Designing a minibinder against a DnaK suppressor protein-like target

The target is a DnaK suppressor protein-like N-terminal domain-containing protein from Gammaproteobacteria.

Target sequence: MTEVRTRLDWLKKRKAELEQRIEAIKRDYAEGLSADSSEQAIELENAEVLAEIQRLAVNELVDINQELRRLQQAQEDE

Starting binder sequence: DRKRRILKYYRILAIFQKIVMEFMRELEEEGGDGEEFEILMKIWDYLDKIIESMIEILLKGNVNPKDLKEDIEIIAEALR

The two are predicted to dock like this:
């Protein structure tokens, strides 16, 4: 019983942190682009790497949401 | 290049985090206790701190790949 509650709290915290990570990537991407073509080429290389990290974080968020729904159902059955 | 190397390390760390999550799922099914879950949660959190540091380096452009490589090798050795 206590373990289910502890895991729920932990997963909610991880979900919030992942959401913050995704938002930080979006915000920096919007701020980092410039009109200077040489600087833009460097920023595009960074954007490619950050886009992949964002994709992986979104996939992780899907997994965490599935686990949250599973544990929330178990708690409701109590 | 350094940025692609950081992406490689990120993928490795993300795999470790998924493995830790799978261990938690197995413990749930087997009736593991809270102490085992707490240890796994701490391991996951530590891995995530390294990932956040790597993302901060990418976002700010302050890259030192030698420090990241050493951290990754420590984690890989621990998982043997």
């Amino acid at each position: 019983m206590t373990e289910v509650r502890t895991r729920l709290d932990w997963l909610k915290k991880r979900k919030a942190e992942l959401e913050q990570r995704i938002e930080a990537i979006k915000r920096d991407y919007a701020e980092g682009l410039s009109a200077d073509s040489s600087e833009q080429a460097i920023e595009l290389e960074n954007a490619e790497v950050l886009a992949e990290i964002q994709r992986l974080a979104v996939n992780e968020l899907v997994d965490i949401n599935q686990e949250l729904r599973r544990l929330q159902q178990a708690q409701e059955d109590e | 290049d350094r940025k692609r190397r950081i992406l490689k390390y990120y993928r490795i760390l993300a795999i470790f985090q998924k493995i830790v999550m799978e261990f938690m799922r197995e413990l749930e099914e087997e009736g593991g206790d809270g102490e085992e879950f707490e240890i796994l949660m701490k391991i996951w959190d530590y891995l995530d701190k390294i990932i956040e540091s790597m993302i901060e380096i990418l976002l700010k452009g302050n890259v030192n790949p030698k420090d990241l490589k050493e951290d990754i090798e420590i984690i890989a050795e621990a998982l043997r």

All structures and outcomes described here are computed predictions, and none has been verified by measurement.

Q: We mutate the binder from W to F at position 44, in its second helix, where the tryptophan rests against target W10 and R14. Should this design bind worse than the starting one?

A: No, it is predicted to bind far better, and it becomes the current lead. F44 keeps both partners, while distant contacts shift and binder R2 gains bonds to target E45 and N46. The smaller ring may let the binder settle more comfortably, though the local contacts do not explain the gain.

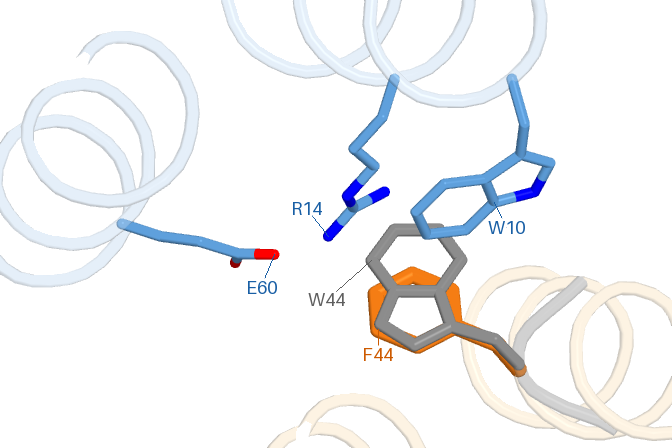
W to F at position 44, with the old side chain in gray, the new one in orange, and target W10, R14 and E60 in blue. The close-ups each come from a single predicted structure, whose polar contacts are dashed; a bond that most other predictions lack is treated as absent in the text.

Q: Binder L59, in the loop after the second helix, touches target D28 and L50. Does L to R at position 59 reduce affinity?

A: Yes, predicted affinity drops, so we keep leucine. R59 retains those contacts and forms a salt bridge with target D28, but lies near the like charge of target R27. Neighboring binder K60 loses hydrogen bonds to target D28 and G32, which may outweigh the new bridge.

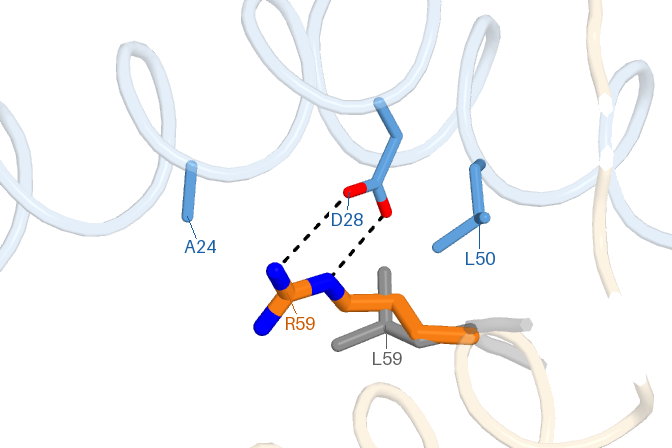
L to R at position 59, with target A24, D28 and L50.

Q: Binder E28, in the first helix, forms a salt bridge with target R7 but sits near negative target E67. Is a design with E to H at position 28 worse at binding than the current lead?

A: No, they are predicted to be comparable, and the lead stands. H28 leans against target V4 and R7. Giving up both an attraction and a repulsion may be a roughly even trade.

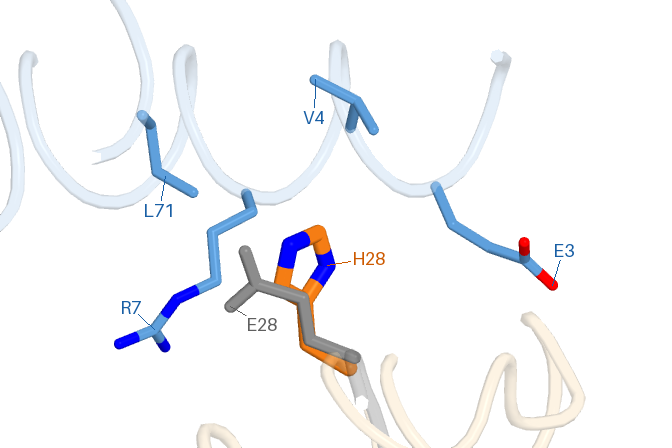
E to H at position 28, with target V4 and R7.

Q: Binder D45, in the second helix, hydrogen bonds to target W10 and pairs with target K13, close to acidic target E17. Is a design with D to V at position 45 worse at binding the target?

A: Yes, it is predicted to be worse, and aspartate stays. V45 makes no lasting target contact. Its hydrocarbon side chain can supply neither the hydrogen bond nor the salt bridge, which probably explains the loss.

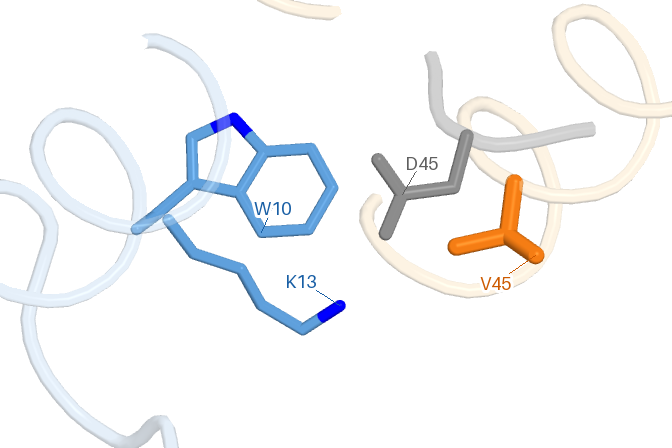
D to V at position 45, with target W10 and K13.

Q: Now we combine K to R at position 3, E to D at position 22 and I to E at position 39. Binder K3, early in the first helix, touches target E45 and V49 and pairs with target E48; the other two have no stable target contact. Does this strengthen binding?

A: No, predicted binding weakens, and we drop all three. R3 keeps the salt bridge but fits less closely against target E48, while D22 and E39 remain out of contact. Either that looser fit or changes within the binder could be responsible.

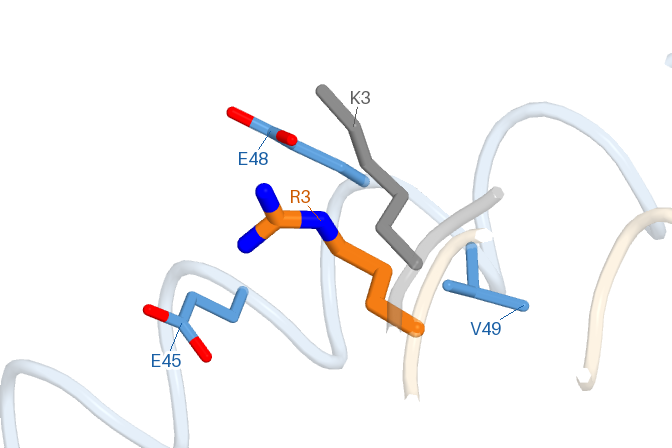
K to R at position 3, with target E45, E48 and V49.

Q: Binder L7, in the first helix, touches target V49 and E52. In the second, binder D48 pairs with target R14 and R21, and binder I55 meets target R21 and I53. How does predicted affinity change with L to E at position 7, D to Y at position 48 and I to G at position 55?

A: It falls sharply, and the lead stands. No reliable bound arrangement emerges, so the new contacts are unknown. Placing an acid near target E52, removing salt bridges and putting glycine in a helix could each contribute.

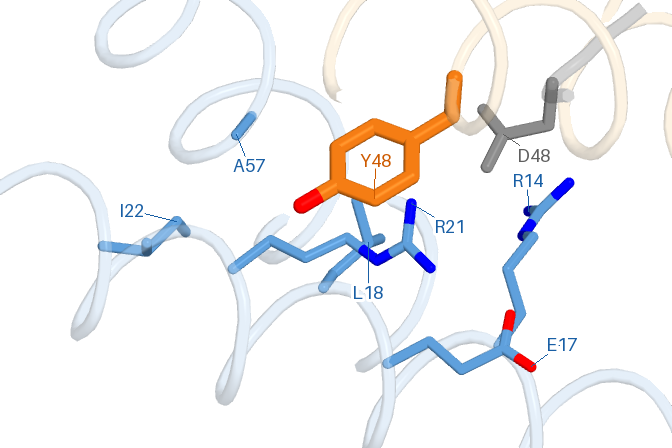
D to Y at position 48, with target R14, E17 and R21.

Q: We try K to R at position 3, D to E at position 33 and K to D at position 60. Binder K3 pairs with target E48, and binder loop residue D33 grazes target E3. Binder K60 makes backbone-mediated hydrogen bonds with target D28 and G32 and touches target E43. Should this design bind worse?

A: Yes, it is expected to bind far worse, and is set aside. R3 keeps its bridge and E33 its glancing contact, but D60 lets go of the target. That makes position 60 a suspect, although this design does not isolate it.

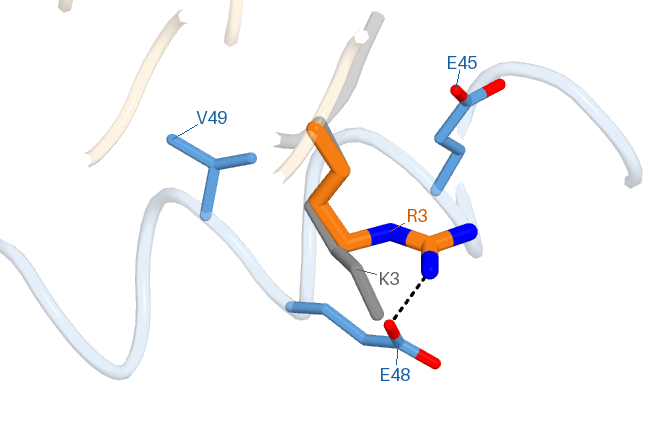
K to R at position 3, with target E45, E48 and V49.

Q: Binder I6 brushes target V49, binder D33 brushes target E3, and binder F44 lies against target W10 and R14. Do I to A at position 6, D to N at position 33 and F to Q at position 44 together reduce affinity?

A: Yes, they greatly reduce predicted affinity, and none is kept. A6 settles against target V49 and N33 changes little, but Q44 loses target R14. Replacing an aromatic ring with a flexible polar group is a plausible cause, though the other mutations may share the blame.

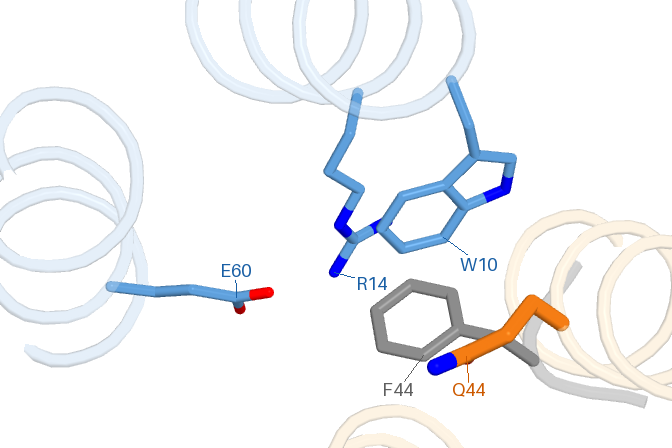
F to Q at position 44, with target W10, R14 and E60.

Q: Binder L58 ends the second helix, nestling against target N46, V49 and L50, with a hydrogen bond from its backbone to that asparagine. Is a design with L to N at position 58 worse at binding than the current lead?

A: Yes, far worse by prediction, so leucine stays. N58 still touches target V49 and L50 but loses target N46, and binder K60 loses hydrogen bonds to target D28. A small polar side chain probably suits this greasy patch poorly.

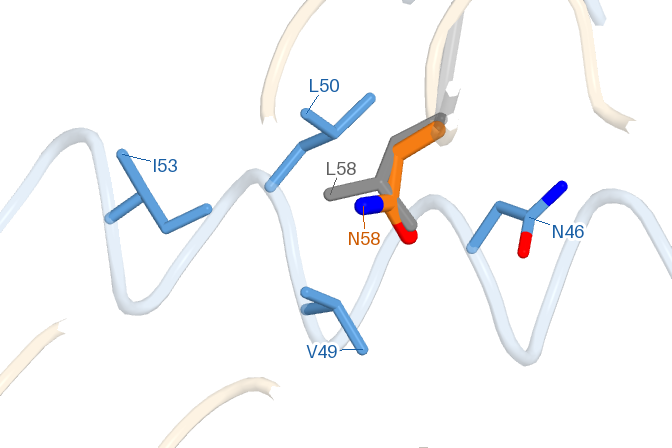
L to N at position 58, with target N46, V49, L50 and I53.

Q: Binder R2 opens the first helix with a salt bridge to target E45 and a hydrogen bond to target N46. Does R to A at position 2 make the design worse at binding the target?

A: Yes, modelled binding is far worse, and we retain arginine. A2 has no lasting contact, and binder K60 also loses hydrogen bonds to target D28 and G32. The arginine may steady this whole end of the interface.

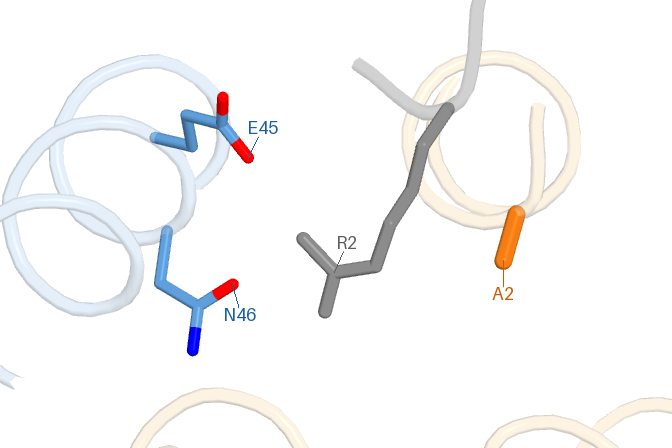
R to A at position 2, with target E45 and N46.

Q: In the first helix, binder Y10 covers target I53 and L56, and binder M21 touches target W10. Binder D45 bonds to target W10 and K13. Do Y to R at position 10, M to E at position 21 and D to V at position 45 bring stronger binding?

A: No, predicted binding weakens greatly, and the lead stands. The complex is too uncertain to read contacts from. V45 is already unfavorable alone, and putting charges in place of the other two side chains may add to the cost.

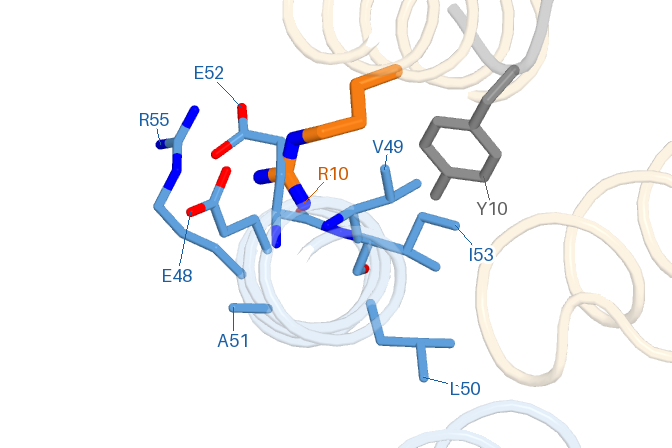
Y to R at position 10, laid onto the earlier design's pose, with target V49, E52, I53 and R55.

Q: Binder R4 has no stable target contact, binder M21 touches target W10, and binder E28 pairs with target R7. What happens to predicted affinity with R to M at position 4, M to R at position 21 and E to H at position 28?

A: It rises, and this design becomes the current lead with all three mutations. Binder R21 still touches target W10 and adds salt bridges to target E60, D63 and E67. M4 stays out of contact, and H28 meets target V4 and R7. Since H28 alone makes little difference in the earlier lead, arginine reaching the acidic patch is a reasonable explanation, but it is not tested separately.

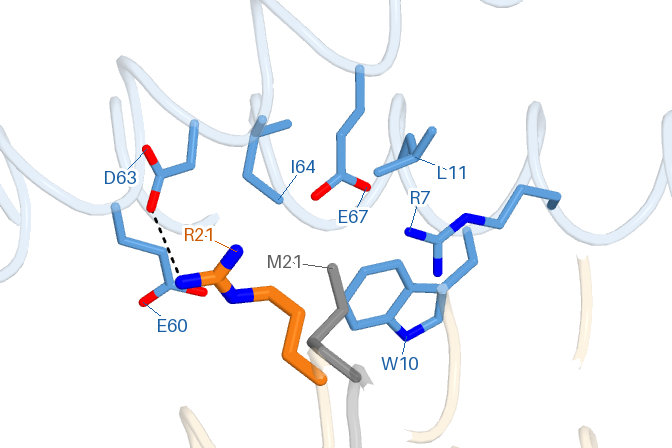
M to R at position 21, with target W10, E60, D63 and E67.

Q: Binder E29, late in the first helix, has no persistent target contact. Should a design with E to D at position 29 bind worse than the current lead?

A: No, it is predicted to bind about the same, and we keep glutamate. D29 gains a salt bridge with target R70. A charge pair at the rim may be worth little because water competes for both partners.

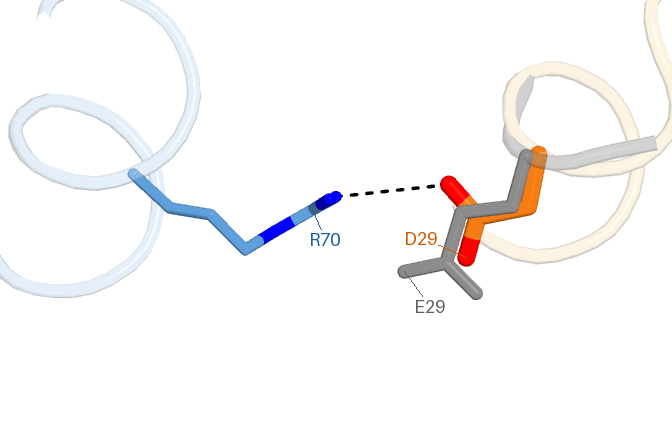
E to D at position 29, with target R70.

Q: Binder L59 still rests on target D28 and L50. Does L to R at position 59 reduce the affinity of this newer lead?

A: Yes, computed affinity drops steeply, and leucine stays. R59 again pairs with target D28, and binder K60 again loses its backbone hydrogen bond to that residue. The repeat suggests that arginine disturbs how the loop sits on the target.

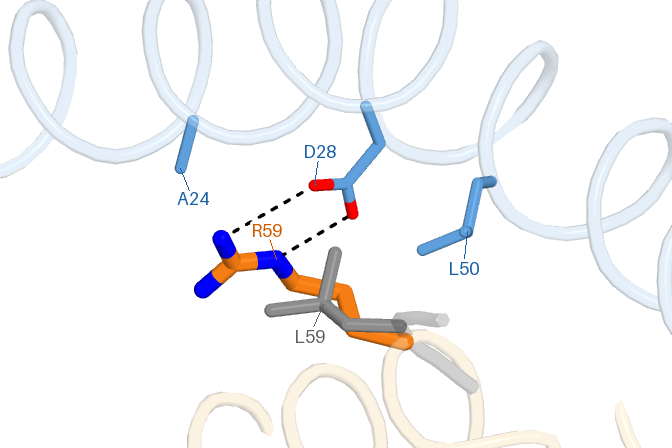
L to R at position 59, with target A24, D28 and L50.

Q: Binder K60 hydrogen bonds with target D28 and G32 and lies against target E43. Is a design with only K to D at position 60 worse at binding than the current lead?

A: Yes, it is predicted to be worse, so lysine stays. D60 holds none of those contacts. A short, negative side chain is probably repelled by target D28 and E43, taking the backbone interactions with it.

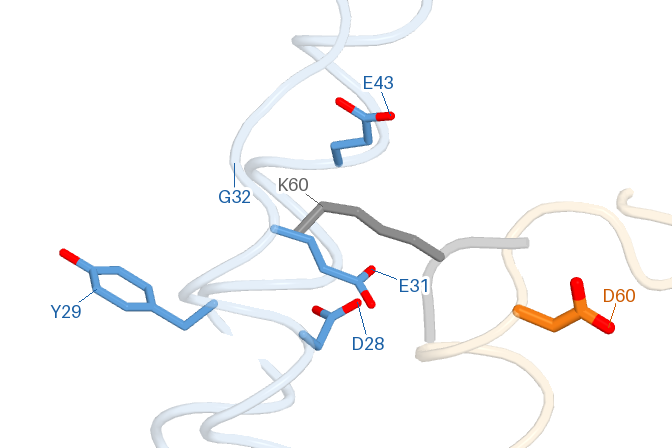
K to D at position 60, with target D28, G32 and E43.

Q: Binder D1 sits near the like charge of target E45, binder R25 skims target R7 and E67, and binder F44 meets target W10 and R14. Is binding worse with D to Y at position 1, R to L at position 25 and F to I at position 44?

A: Yes, predicted binding is far worse, and none is kept. Y1 and L25 make no lasting contact, I44 loses target R14, and binder R2 loses its bonds to target E45 and N46. As with Q44, the missing ring may matter, but we cannot separate the mutations.

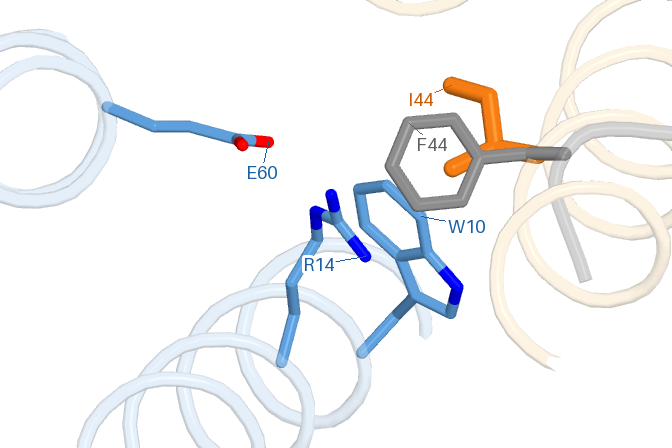
F to I at position 44, with target W10, R14 and E60.

Q: Binder R2 engages target E45 and N46. Does R to K at position 2 bring about stronger binding?

A: No, modelled binding weakens greatly, and arginine stays. K2 keeps the charge but has no stable contact, and binder K60 loses hydrogen bonds to target D28. Together with the alanine result, this suggests a need for arginine's reach and its broad hydrogen-bonding tip.

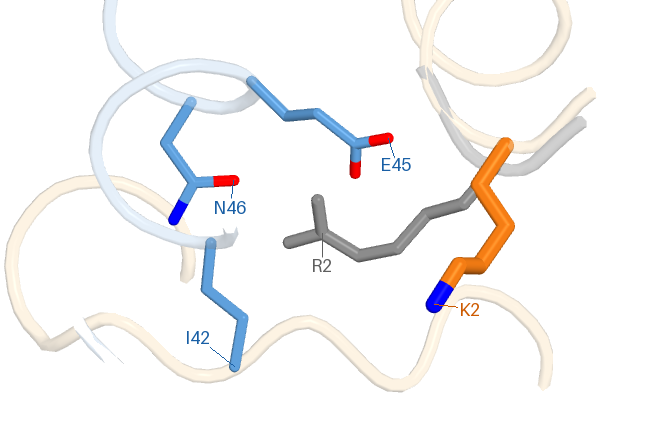
R to K at position 2, with target I42, E45 and N46.

Q: Binder F37, early in the second helix, lies against target T6 and R7. How does predicted affinity respond to F to Y at position 37?

A: It rises, and this design becomes the current lead. Y37 keeps both contacts, reaches target T2 and hydrogen bonds to target R7. The hydroxyl probably adds a polar interaction while preserving the ring's fit.

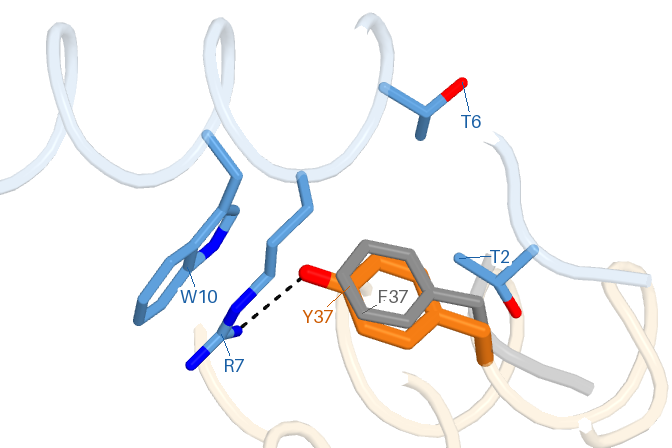
F to Y at position 37, with target T2, T6, R7 and W10.

Q: Binder R11, within the first helix, forms a salt bridge with target E52. Should a design with R to P at position 11 bind worse than the current lead?

A: Yes, it is expected to bind worse, and is set aside. P11 loses the bridge, and binder R2 loses its bonds to target E45 and N46. Proline probably distorts the helix, carrying the disturbance toward its start.

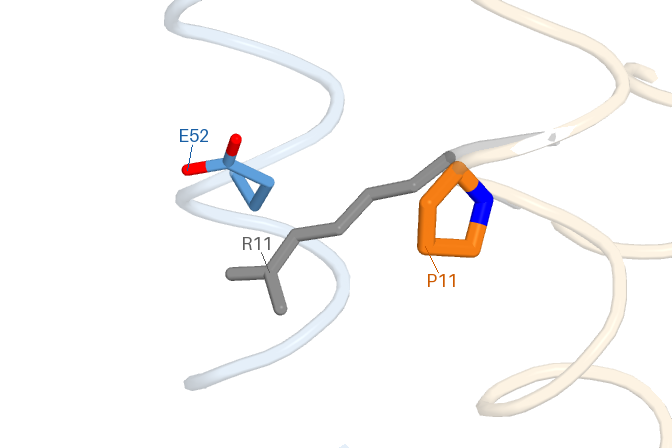
R to P at position 11, with target E52.

The best design overall carries R to M at position 4, M to R at position 21, E to H at position 28, F to Y at position 37 and W to F at position 44. It is predicted to bind far better than the starting design, with a confidently modelled interface.

Final binder sequence: DRKMRILKYYRILAIFQKIVREFMRELHEEGGDGEEYEILMKIFDYLDKIIESMIEILLKGNVNPKDLKEDIEIIAEALR

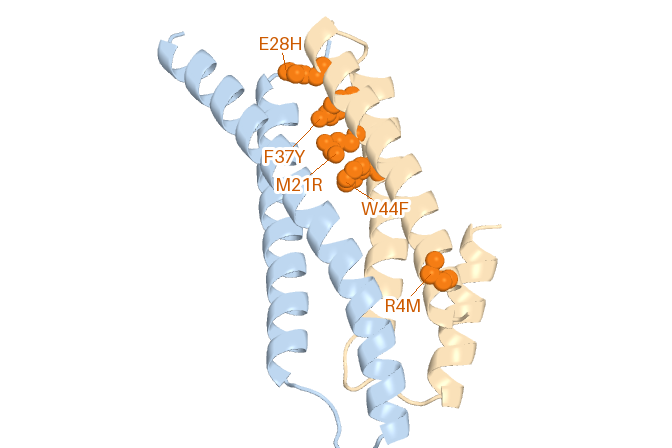
The final complex, with the target in pale blue, the binder in pale orange, and side chains that differ from the start as orange spheres.

So what does this target want from a binder? Around target R7, W10 and R14, the predictions favor aromatic rings: phenylalanine at binder position 44 and tyrosine at 37. Over target V49, L50, I53 and L56, they favor a largely nonpolar surface, supplied by binder L7, Y10, I55, L58 and L59, with the most direct evidence for the last two.

Around these patches, the predictions favor complementary charges. Binder R2, R11 and K60 face acidic target residues, as do binder K3 and R21, whose support comes only from combined mutations. Position 2 prefers arginine even over lysine. Binder D45 and D48 supply acids opposite target K13, R14 and R21.

The predictions argue against proline within the first helix, a small polar residue at binder position 58, an acid at 60, and a nonpolar replacement at 45. They also give little reason to chase a new salt bridge for its own sake, especially when it costs existing hydrogen bonds.